Interviewer: The target is a DUF1330 domain-containing protein from Hyphomicrobiales, and the binder is an antibody Fv.

Target sequence: MMKGYWLIIGTEISDEGAQRDYGELWKPIAEKYAARINQLVTPPILLESRDAQRVIVVEFPSYEIARACYDDPAYQEARLLALKASKRELLIIQGDLV

Starting heavy and light chains: VH: QVQLQESGPGLVKPSETLSLTCTVSGFSLDIKFIHWVRQAPGKGLEWLGVISSSGMTDYNTPFTSRLTISVDTSKNQFSLKLSSVTAADTAVYYCARLEDRFGFHWGQGTLVTVSS VL: EIVLTQSPDFQSVTPKEKVTITCRASQSVSSFLHWYQQKPDQSPKLLIKHASQSVSGIPSRFSGSGSGTDFTLTINSLEAEDAATYYCQQGLSYPKTFGQGTKLEIK

The two are predicted to dock like this:
């Protein structure tokens, strides 16, 4: 079954407290949606970037679950802290990137 | 300066539907979440559910079969409907929003009495 | 769901005394614990957010401490206007839950 993913491309963290609080809110949400931060063996190399410093991939069991997680009011609340902590692009992709 | 004002009929007969409106006013152009909380007379606070400005909801488990929370963004209004009410649903009903990402800023509340 | 238990349920207190109210969570809420004051016929008013952060317009005699499961609200020099019911609330996860309340009365 093809998986769903959040691809997050973000700036450096400018508010460490907000980032820590986001992480705490994220834990029960991640469990609810069976979300896993991708365990990259090799860290990504940013070759061309305007201001991004971080790349995060979150894996979900399906595209539909990835969409449902973003729309969950619990995540939308947590998101306020993520956006205080850094700027980011966030998009949802399915496991076939071709 | 965001202000929240609940309104509704005050008296509802048993088995009917309780309907409330929360009107949002002030400088905030993007109220993302409205929570509903109630308080029976002389009792504590009970969280009912939440709605985002995009219409996504989450309800406290005891209320999932009877509760509908909705939004009309053109009117800056959030609505609560609770069906099949009994005397146990008599309470002051509050709408609330997050205060600077933590904790709630509350409306004034409106008392709803369920009585024959 | 996360259960919050406050202590005491009720306390009769003398002005100028230091008052402490505790809130224990059934599981960790990190620092996502907020305190409210509610006077008769009024809506709750946020006193302390995020365990210990001050709220604009709230007197400095109110302070909060704790993290994880054990939290305390402190009123350092009680005033007559502080007679009210106090609630803790966890904001970590849905459903949002409240403590049962602590009623303070003036002797």
């Amino acid at each position: 079954m093809m998986k769903g993913y959040w691809l997050i491309i973000g700036t450096e963290i400018s508010d460490e407290g907000a980032q820590r609080d986001y992480g705490e809110l994220w834990k029960p949400i991640a469990e609810k949606y069976a979300a896993r931060i991708n365990q990259l063996v090799t860290p990504p190399i940013l070759l061309e970037s305007r201001d991004a410093q971080r790349v995060i991939v979150v894996e979900f069991p399906s595209y539909e679950i990835a969409r449902a997680c973003y729309d969950d009011p619990a995540y939308q609340e947590a998101r306020l802290l993520a956006l205080k902590a850094s700027k980011r692009e966030l998009l949802i992709i399915q496991g076939d990137l071709v | 300066q965001v202000q929240l004002q609940e309104s509704g009929p005050g008296l509802v007969k048993p088995s009917e539907t309780l309907s409330l409106t929360c009107t949002v006013s002030g400088f905030s152009l993007d109220i993302k979440f409205i929570h509903w909380v109630r308080q029976a007379p002389g009792k504590g606070l009970e969280w009912l559910g939440v709605i985002s400005s995009s219409g996504m909801t989450d309800y406290n488990t005891p209320f999932t079969s009877r509760l509908t929370i909705s939004v009309d963004t053109s009117k800056n209004q959030f609505s609560l409907k609770l069906s099949s009410v009994t005397a146990a649903d008599t309470a002051v009903y509050y709408c609330a929003r997050l205060e600077d990402r933590f904790g709630f800023h509350w409306g004034q509340g409106t008392l709803v009495t369920v009585s024959s | 769901e996360i259960v919050l238990t406050q202590s005491p349920d009720f306390q009769s207190v003398t002005p100028k005394e230091k008052v402490t109210i505790t809130c224990r969570a059934s599981q960790s809420v990190s620092s996502f614990l907020h305190w409210y004051q509610q006077k008769p016929d009024q809506s709750p008013k946020l006193l302390i957010k995020h365990a210990s952060q001050s709220v604009s317009g709230i007197p400095s005699r109110f302070s909060g401490s704790g993290s994880g499961t054990d939290f305390t609200l402190t009123i350092n020099s009680l005033e007559a206007e502080d007679a009210a019911t106090y609630y803790c609330q966890q904001g970590l996860s849905y459903p949002k839950t409240f403590g049962q309340g602590t009623k303070l009365e003036i002797k």

What is the site like?

Designer: It is mostly helical and mixes acidic with hydrophobic side chains. One stretch of the target presents Asp21, Glu24 and Leu25, and another presents Asp71, Asp72, Pro73, Glu77, Leu80 and Leu81. Numbering runs sequentially along each chain and follows no antibody scheme. All structures and outcomes here come from computation, not from laboratory measurement.

Interviewer: What does heavy Asp58Ala, in CDR-H2, do?

Designer: Predicted binding is greatly improved. Heavy Asp58 holds a negative charge close to the target's Asp72, whereas alanine is neutral and only grazes target Pro73. With so little new contact, the gain probably comes from relieving repulsion. This design becomes the template, the best so far, on which substitutions are made and against which they are compared.

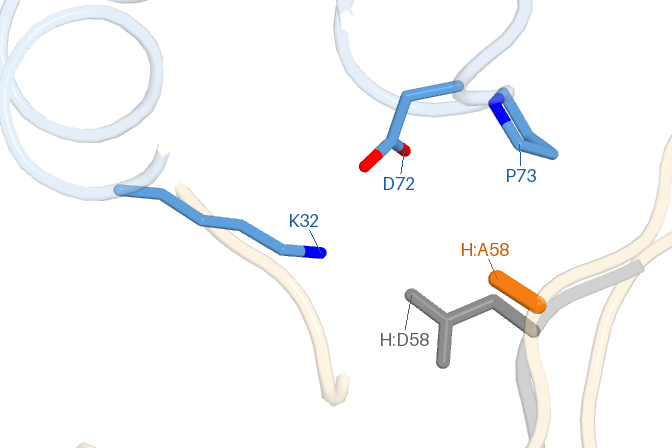
Heavy Asp58Ala, with the old side chain in gray, the new one in orange, and target Lys32, Asp72 and Pro73 in blue. Here and below, any dashes link polar atoms that lie close in one sampled model; the text follows the consensus of the predictions, so the two can differ.

Interviewer: How about light Phe32Val, in CDR-L1?

Designer: Predicted affinity decreases sharply. The phenylalanine ring lies against target Asp21, Leu25 and Leu81, spanning both stretches of the site. A short, branched valine probably cannot cover that surface, though this design has no reliable modelled pose to confirm it.

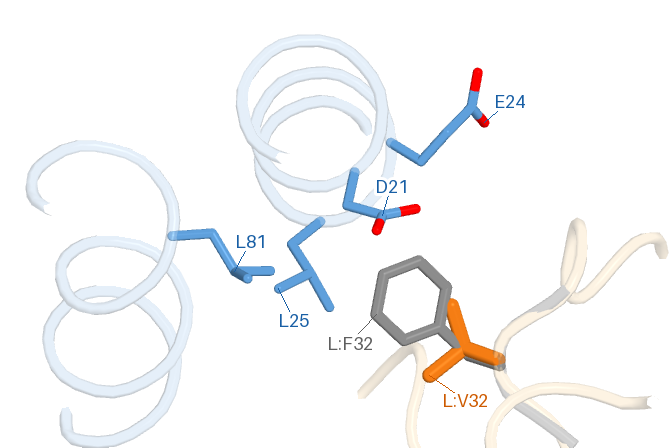
Light Phe32Val overlaid on the template's pose, with target Asp21, Glu24, Leu25 and Leu81.

Interviewer: And heavy Phe33Asp, in CDR-H1?

Designer: It is predicted to impair binding severely. Heavy Phe33 rests on target Gln76, Glu77 and Leu80. The new design cannot be placed with confidence, but aspartate would both remove the ring and bring a negative charge near Glu77, which is a plausible source of repulsion.

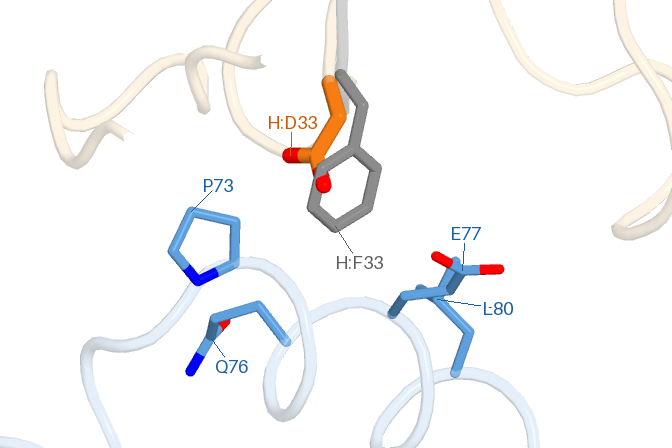
Heavy Phe33Asp overlaid on the template's pose, with target Pro73, Gln76, Glu77 and Leu80.

Interviewer: What happens with light Phe32His?

Designer: Predicted binding is greatly reduced, and the pose is uncertain. Histidine keeps a flat ring, but a smaller and more polar one, which may be a poor replacement for phenylalanine against target Leu25 and Leu81.

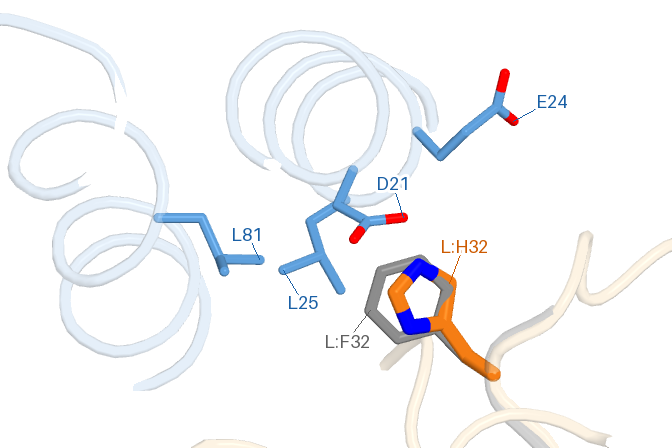
Light Phe32His overlaid on the template's pose, with target Asp21, Glu24, Leu25 and Leu81.

Interviewer: What about light Leu92Gln, in CDR-L3?

Designer: That substitution is predicted to be very harmful. In the template, the leucine leans on target Glu24, whose side chain has a nonpolar stem beneath its charged tip. A polar amide may suit that packing less well, although there is no dependable pose to show where the glutamine goes.

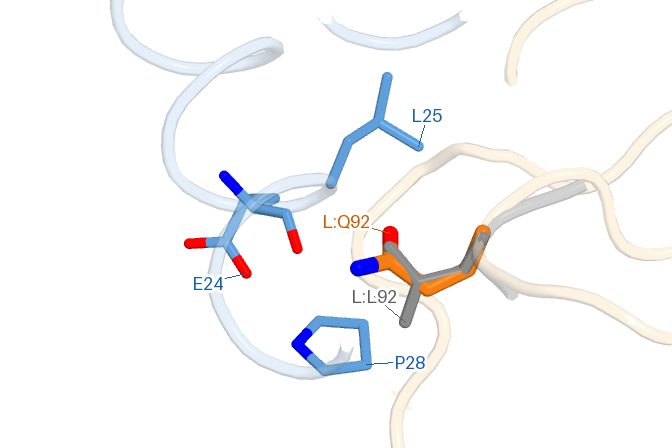
Light Leu92Gln overlaid on the template's pose, with target Glu24, Leu25 and Pro28.

Interviewer: And light Leu92Phe?

Designer: Predicted affinity decreases steeply here too, again without a trustworthy pose. Phenylalanine is hydrophobic like leucine, but larger and more rigid. Taken with the glutamine result, this suggests that the spot beside target Glu24 selects for shape as well as nonpolar character.

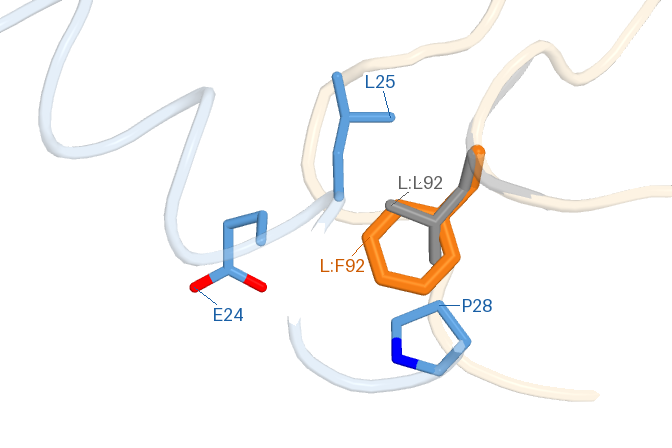
Light Leu92Phe overlaid on the template's pose, with target Glu24, Leu25 and Pro28.

Interviewer: How does light Phe32Tyr fare?

Designer: It is predicted to diminish binding greatly. Tyrosine adds just a hydroxyl to the ring that meets target Asp21, Leu25 and Leu81. That group may lack room, or be buried without a hydrogen-bond partner, but the modelled complex is too uncertain to say.

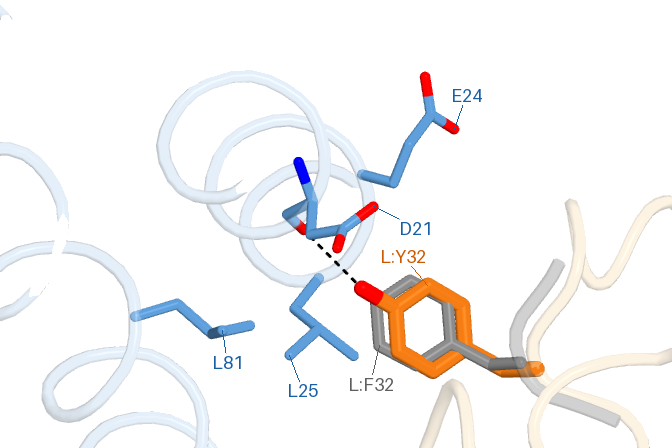
Light Phe32Tyr, with target Asp21, Glu24, Leu25 and Leu81.

Interviewer: What about heavy Phe33Asn?

Designer: Predicted binding is improved. The ring's packing against target Gln76, Glu77 and Leu80 gives way to an asparagine that sits against target Pro73 and hydrogen bonds to its backbone and to Glu77. Heavy His35 also gains a hydrogen bond to Glu77, while heavy Arg101 loses one to the backbone of target Leu80. Asparagine is about the size of aspartate, but it is neutral and can donate hydrogen bonds, which probably explains their opposite outcomes. The template now carries heavy Asp58Ala and Phe33Asn.

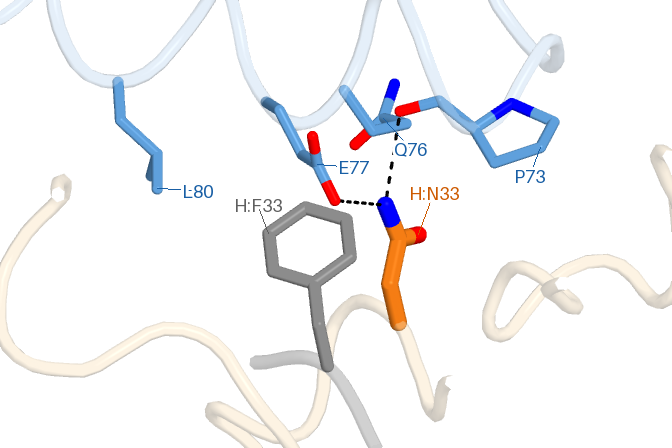
Heavy Phe33Asn, with target Pro73, Gln76, Glu77 and Leu80.

Interviewer: What does light Ser30Asn, in CDR-L1, do?

Designer: Predicted binding is essentially unchanged. Asparagine keeps serine's contact with target Glu24 and adds a hydrogen bond to it, and heavy Arg101 regains its bond to the backbone of target Leu80. These bonds may do little more than replace bonds to water. The template keeps serine.

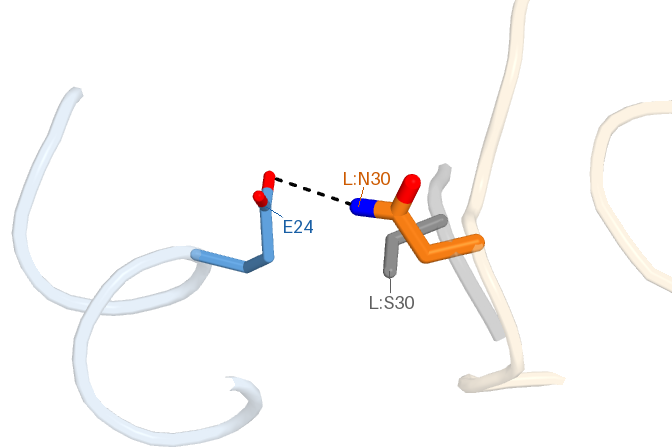
Light Ser30Asn, with target Glu24.

Interviewer: And heavy Ser52Thr, in CDR-H2?

Designer: It is predicted to be harmless, without any clear gain, and is not kept. Threonine still touches target Pro73 but lacks serine's hydrogen bond to the backbone of target Asp71. Heavy Met56 also loses contact with target Ala68, Asp72 and Pro73. The contacts do not explain why these losses cost so little.

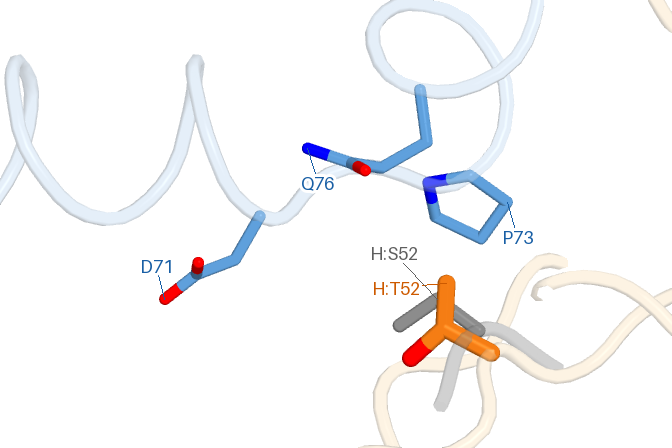
Heavy Ser52Thr, with target Asp71, Pro73 and Gln76.

Interviewer: How about heavy Met56Asn, in the same loop?

Designer: Predicted affinity stays about level. Methionine lies across target Ala68, Asp71, Asp72 and Pro73. The shorter asparagine reaches only Asp71 and Pro73, but hydrogen bonds to the Asp71 backbone, while light Tyr94 loses its bond to the backbone of target Ala74. Gains and losses may roughly cancel, and methionine stays.

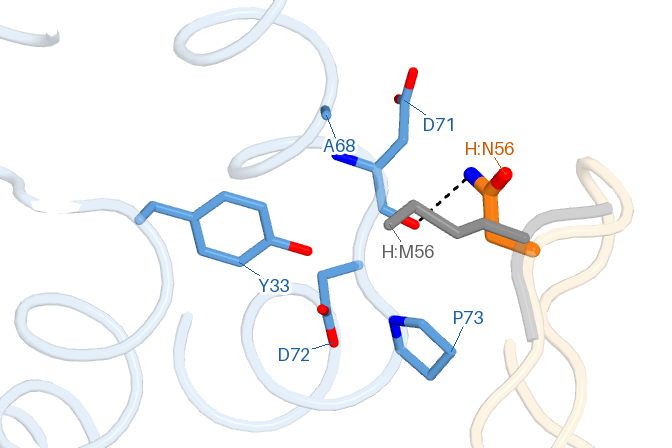
Heavy Met56Asn, with target Tyr33, Ala68, Asp71, Asp72 and Pro73.

Interviewer: What happens with light Phe32Leu?

Designer: Predicted binding is strongly reduced. In the current template the ring contacts target Asp21 and Leu25, and leucine retains only Leu25. Light Tyr94 gains packing against target Glu77, evidently too little to compensate. Since valine, histidine and tyrosine also fare badly, this position seems to need the size, flatness and nonpolar edge of phenylalanine together.

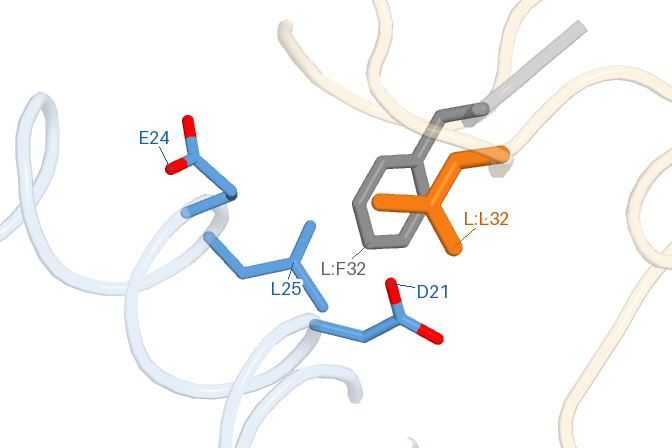
Light Phe32Leu, with target Asp21, Glu24 and Leu25.

Interviewer: And heavy Asn33Arg?

Designer: It is predicted to impair binding greatly. A positive charge might seem a natural partner for target Glu77, yet the modelled arginine only rests against target Gln76. Asparagine's hydrogen bonds to Pro73 and Glu77 disappear, as do those from heavy His35 to Glu77 and from light Tyr94 to the target's Ala74 backbone. Arginine is probably too long for this compact network.

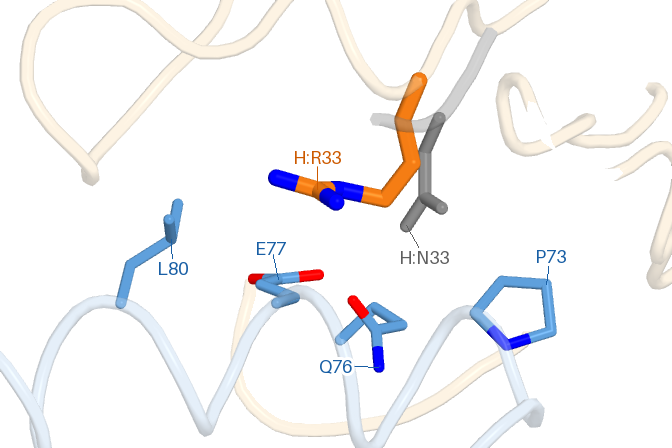
Heavy Asn33Arg, with target Pro73, Gln76, Glu77 and Leu80.

Interviewer: What about light Ser30Ala?

Designer: Predicted binding is much the same. Alanine touches target Glu24 as serine does, so the hydroxyl appears dispensable. The template does not change.

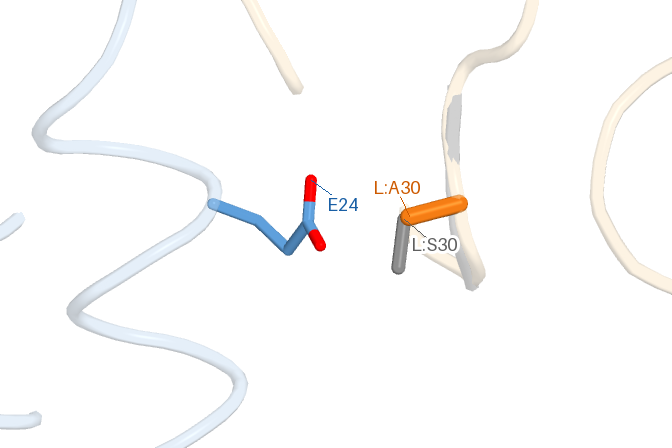
Light Ser30Ala, with target Glu24.

Interviewer: How does heavy His35Trp, in CDR-H1, fare?

Designer: Predicted affinity decreases. Histidine hydrogen bonds to target Glu77, whereas tryptophan makes no consistent contact with the target. Heavy Asn33 also loses its bond to Glu77, and light Tyr94 its bond to the target's Ala74 backbone. New packing, of heavy Leu98 on target Leu80 and light Phe32 on target Glu24, does not make up the difference. The bulky ring likely disturbs the polar groups around Glu77.

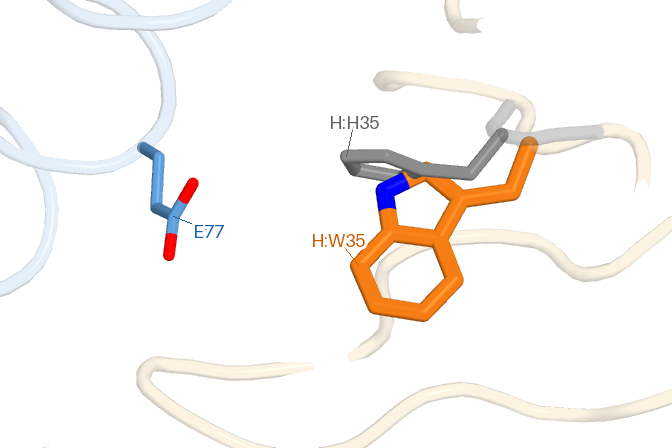
Heavy His35Trp, with target Glu77.

Interviewer: What does light Ser30Lys do?

Designer: It is predicted to be neutral, so serine remains. Lysine touches target Glu24, as serine does, without forming a salt bridge. Elsewhere, light Phe32 gains contact with Glu24, and heavy Lys32 comes near the like-charged target Arg79. With asparagine, alanine and lysine all tolerated, light position 30 probably lies at a forgiving edge of the interface.

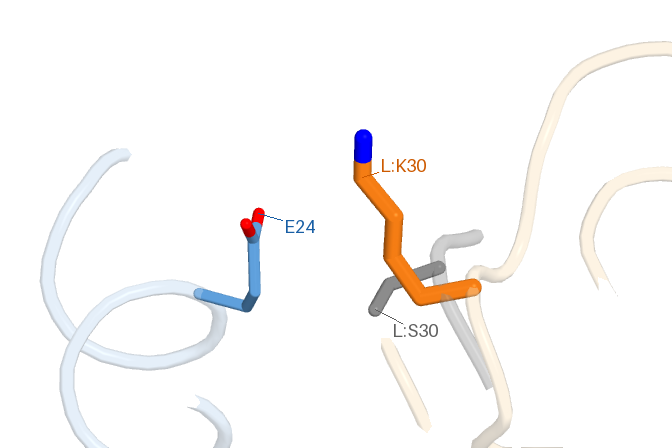
Light Ser30Lys, with target Glu24.

Interviewer: And heavy Thr57Val, in CDR-H2?

Designer: Predicted binding is effectively unchanged, and the template keeps threonine. The two side chains are similar in shape, and either residue only brushes target Pro73, so exchanging a hydroxyl for a methyl presumably alters little at the interface.

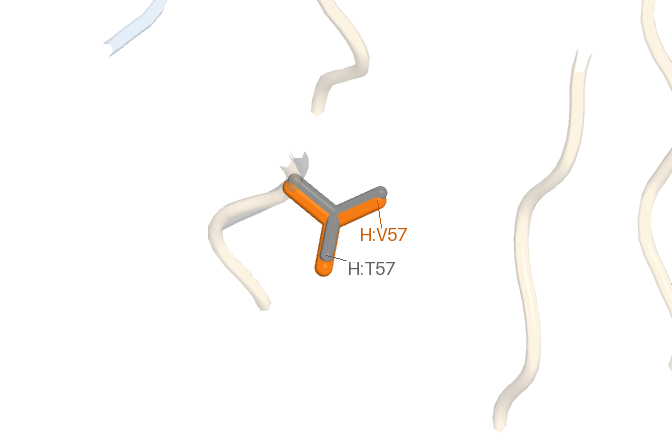
Heavy Thr57Val, with no target residue close enough to be drawn.

Interviewer: What about light His50Asn, in CDR-L2?

Designer: That is predicted to diminish binding. Histidine hydrogen bonds to target Asp21, whereas asparagine hardly reaches it. An amide can donate a hydrogen bond too, but this one is probably too short to do so here.

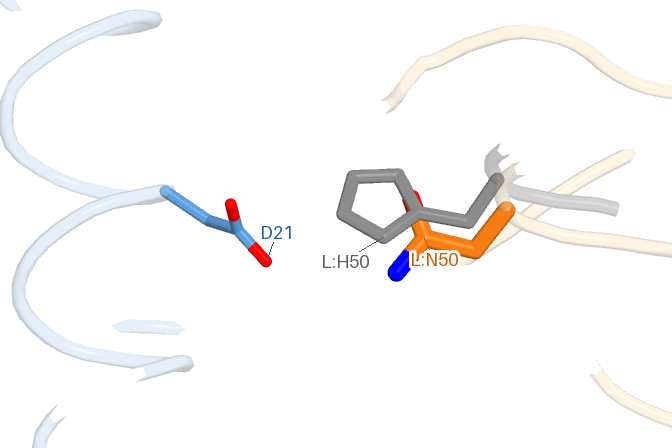
Light His50Asn, with target Asp21.

Interviewer: Which design is best overall?

Designer: The template carrying heavy Asp58Ala and heavy Phe33Asn, with the light chain unaltered. Its predicted binding is greatly improved over the start, and its interface is modelled with confidence.

Its sequences are: VH: QVQLQESGPGLVKPSETLSLTCTVSGFSLDIKNIHWVRQAPGKGLEWLGVISSSGMTAYNTPFTSRLTISVDTSKNQFSLKLSSVTAADTAVYYCARLEDRFGFHWGQGTLVTVSS VL: EIVLTQSPDFQSVTPKEKVTITCRASQSVSSFLHWYQQKPDQSPKLLIKHASQSVSGIPSRFSGSGSGTDFTLTINSLEAEDAATYYCQQGLSYPKTFGQGTKLEIK

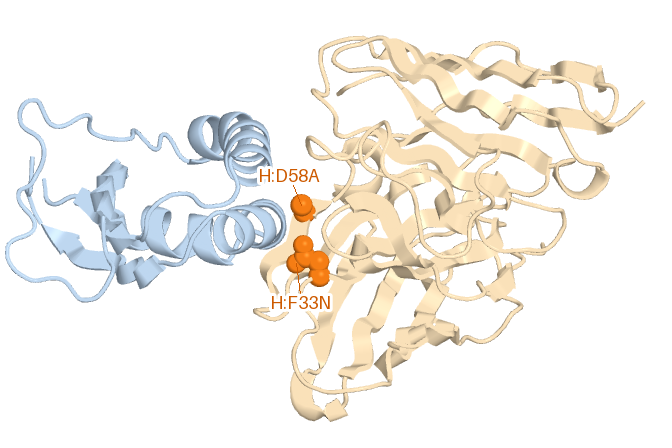
The whole final complex, with the target in pale blue, the binder in pale orange, and the substituted side chains of heavy Asn33 and Ala58 as orange spheres.

Interviewer: So what does this target want from a binder?

Designer: The predictions favor a closely fitted polar network around target Glu77, with hydrogen bonds from heavy Asn33, heavy His35 and light Tyr94, and a salt bridge from light Lys96. Near target Asp72, they favor a small neutral residue over an acid at heavy position 58.

Across target Asp21, Glu24 and Leu25, they favor phenylalanine at light position 32, leucine at light 92, and a histidine at light 50 that can reach Asp21. Heavy Arg101 and Phe102 cover the area around target Leu81, although their importance, like that of light Tyr94 and Lys96, is inferred from modelled contacts alone. Light position 30 and heavy positions 52, 56 and 57 tolerate the substitutions tried, with no clear predicted gain even where a hydrogen bond is added.

The predictions argue against acidic side chains facing target Asp72 or Glu77, against long or bulky replacements for heavy Asn33 and His35, and against even conservative-looking substitutions for light Phe32 and Leu92.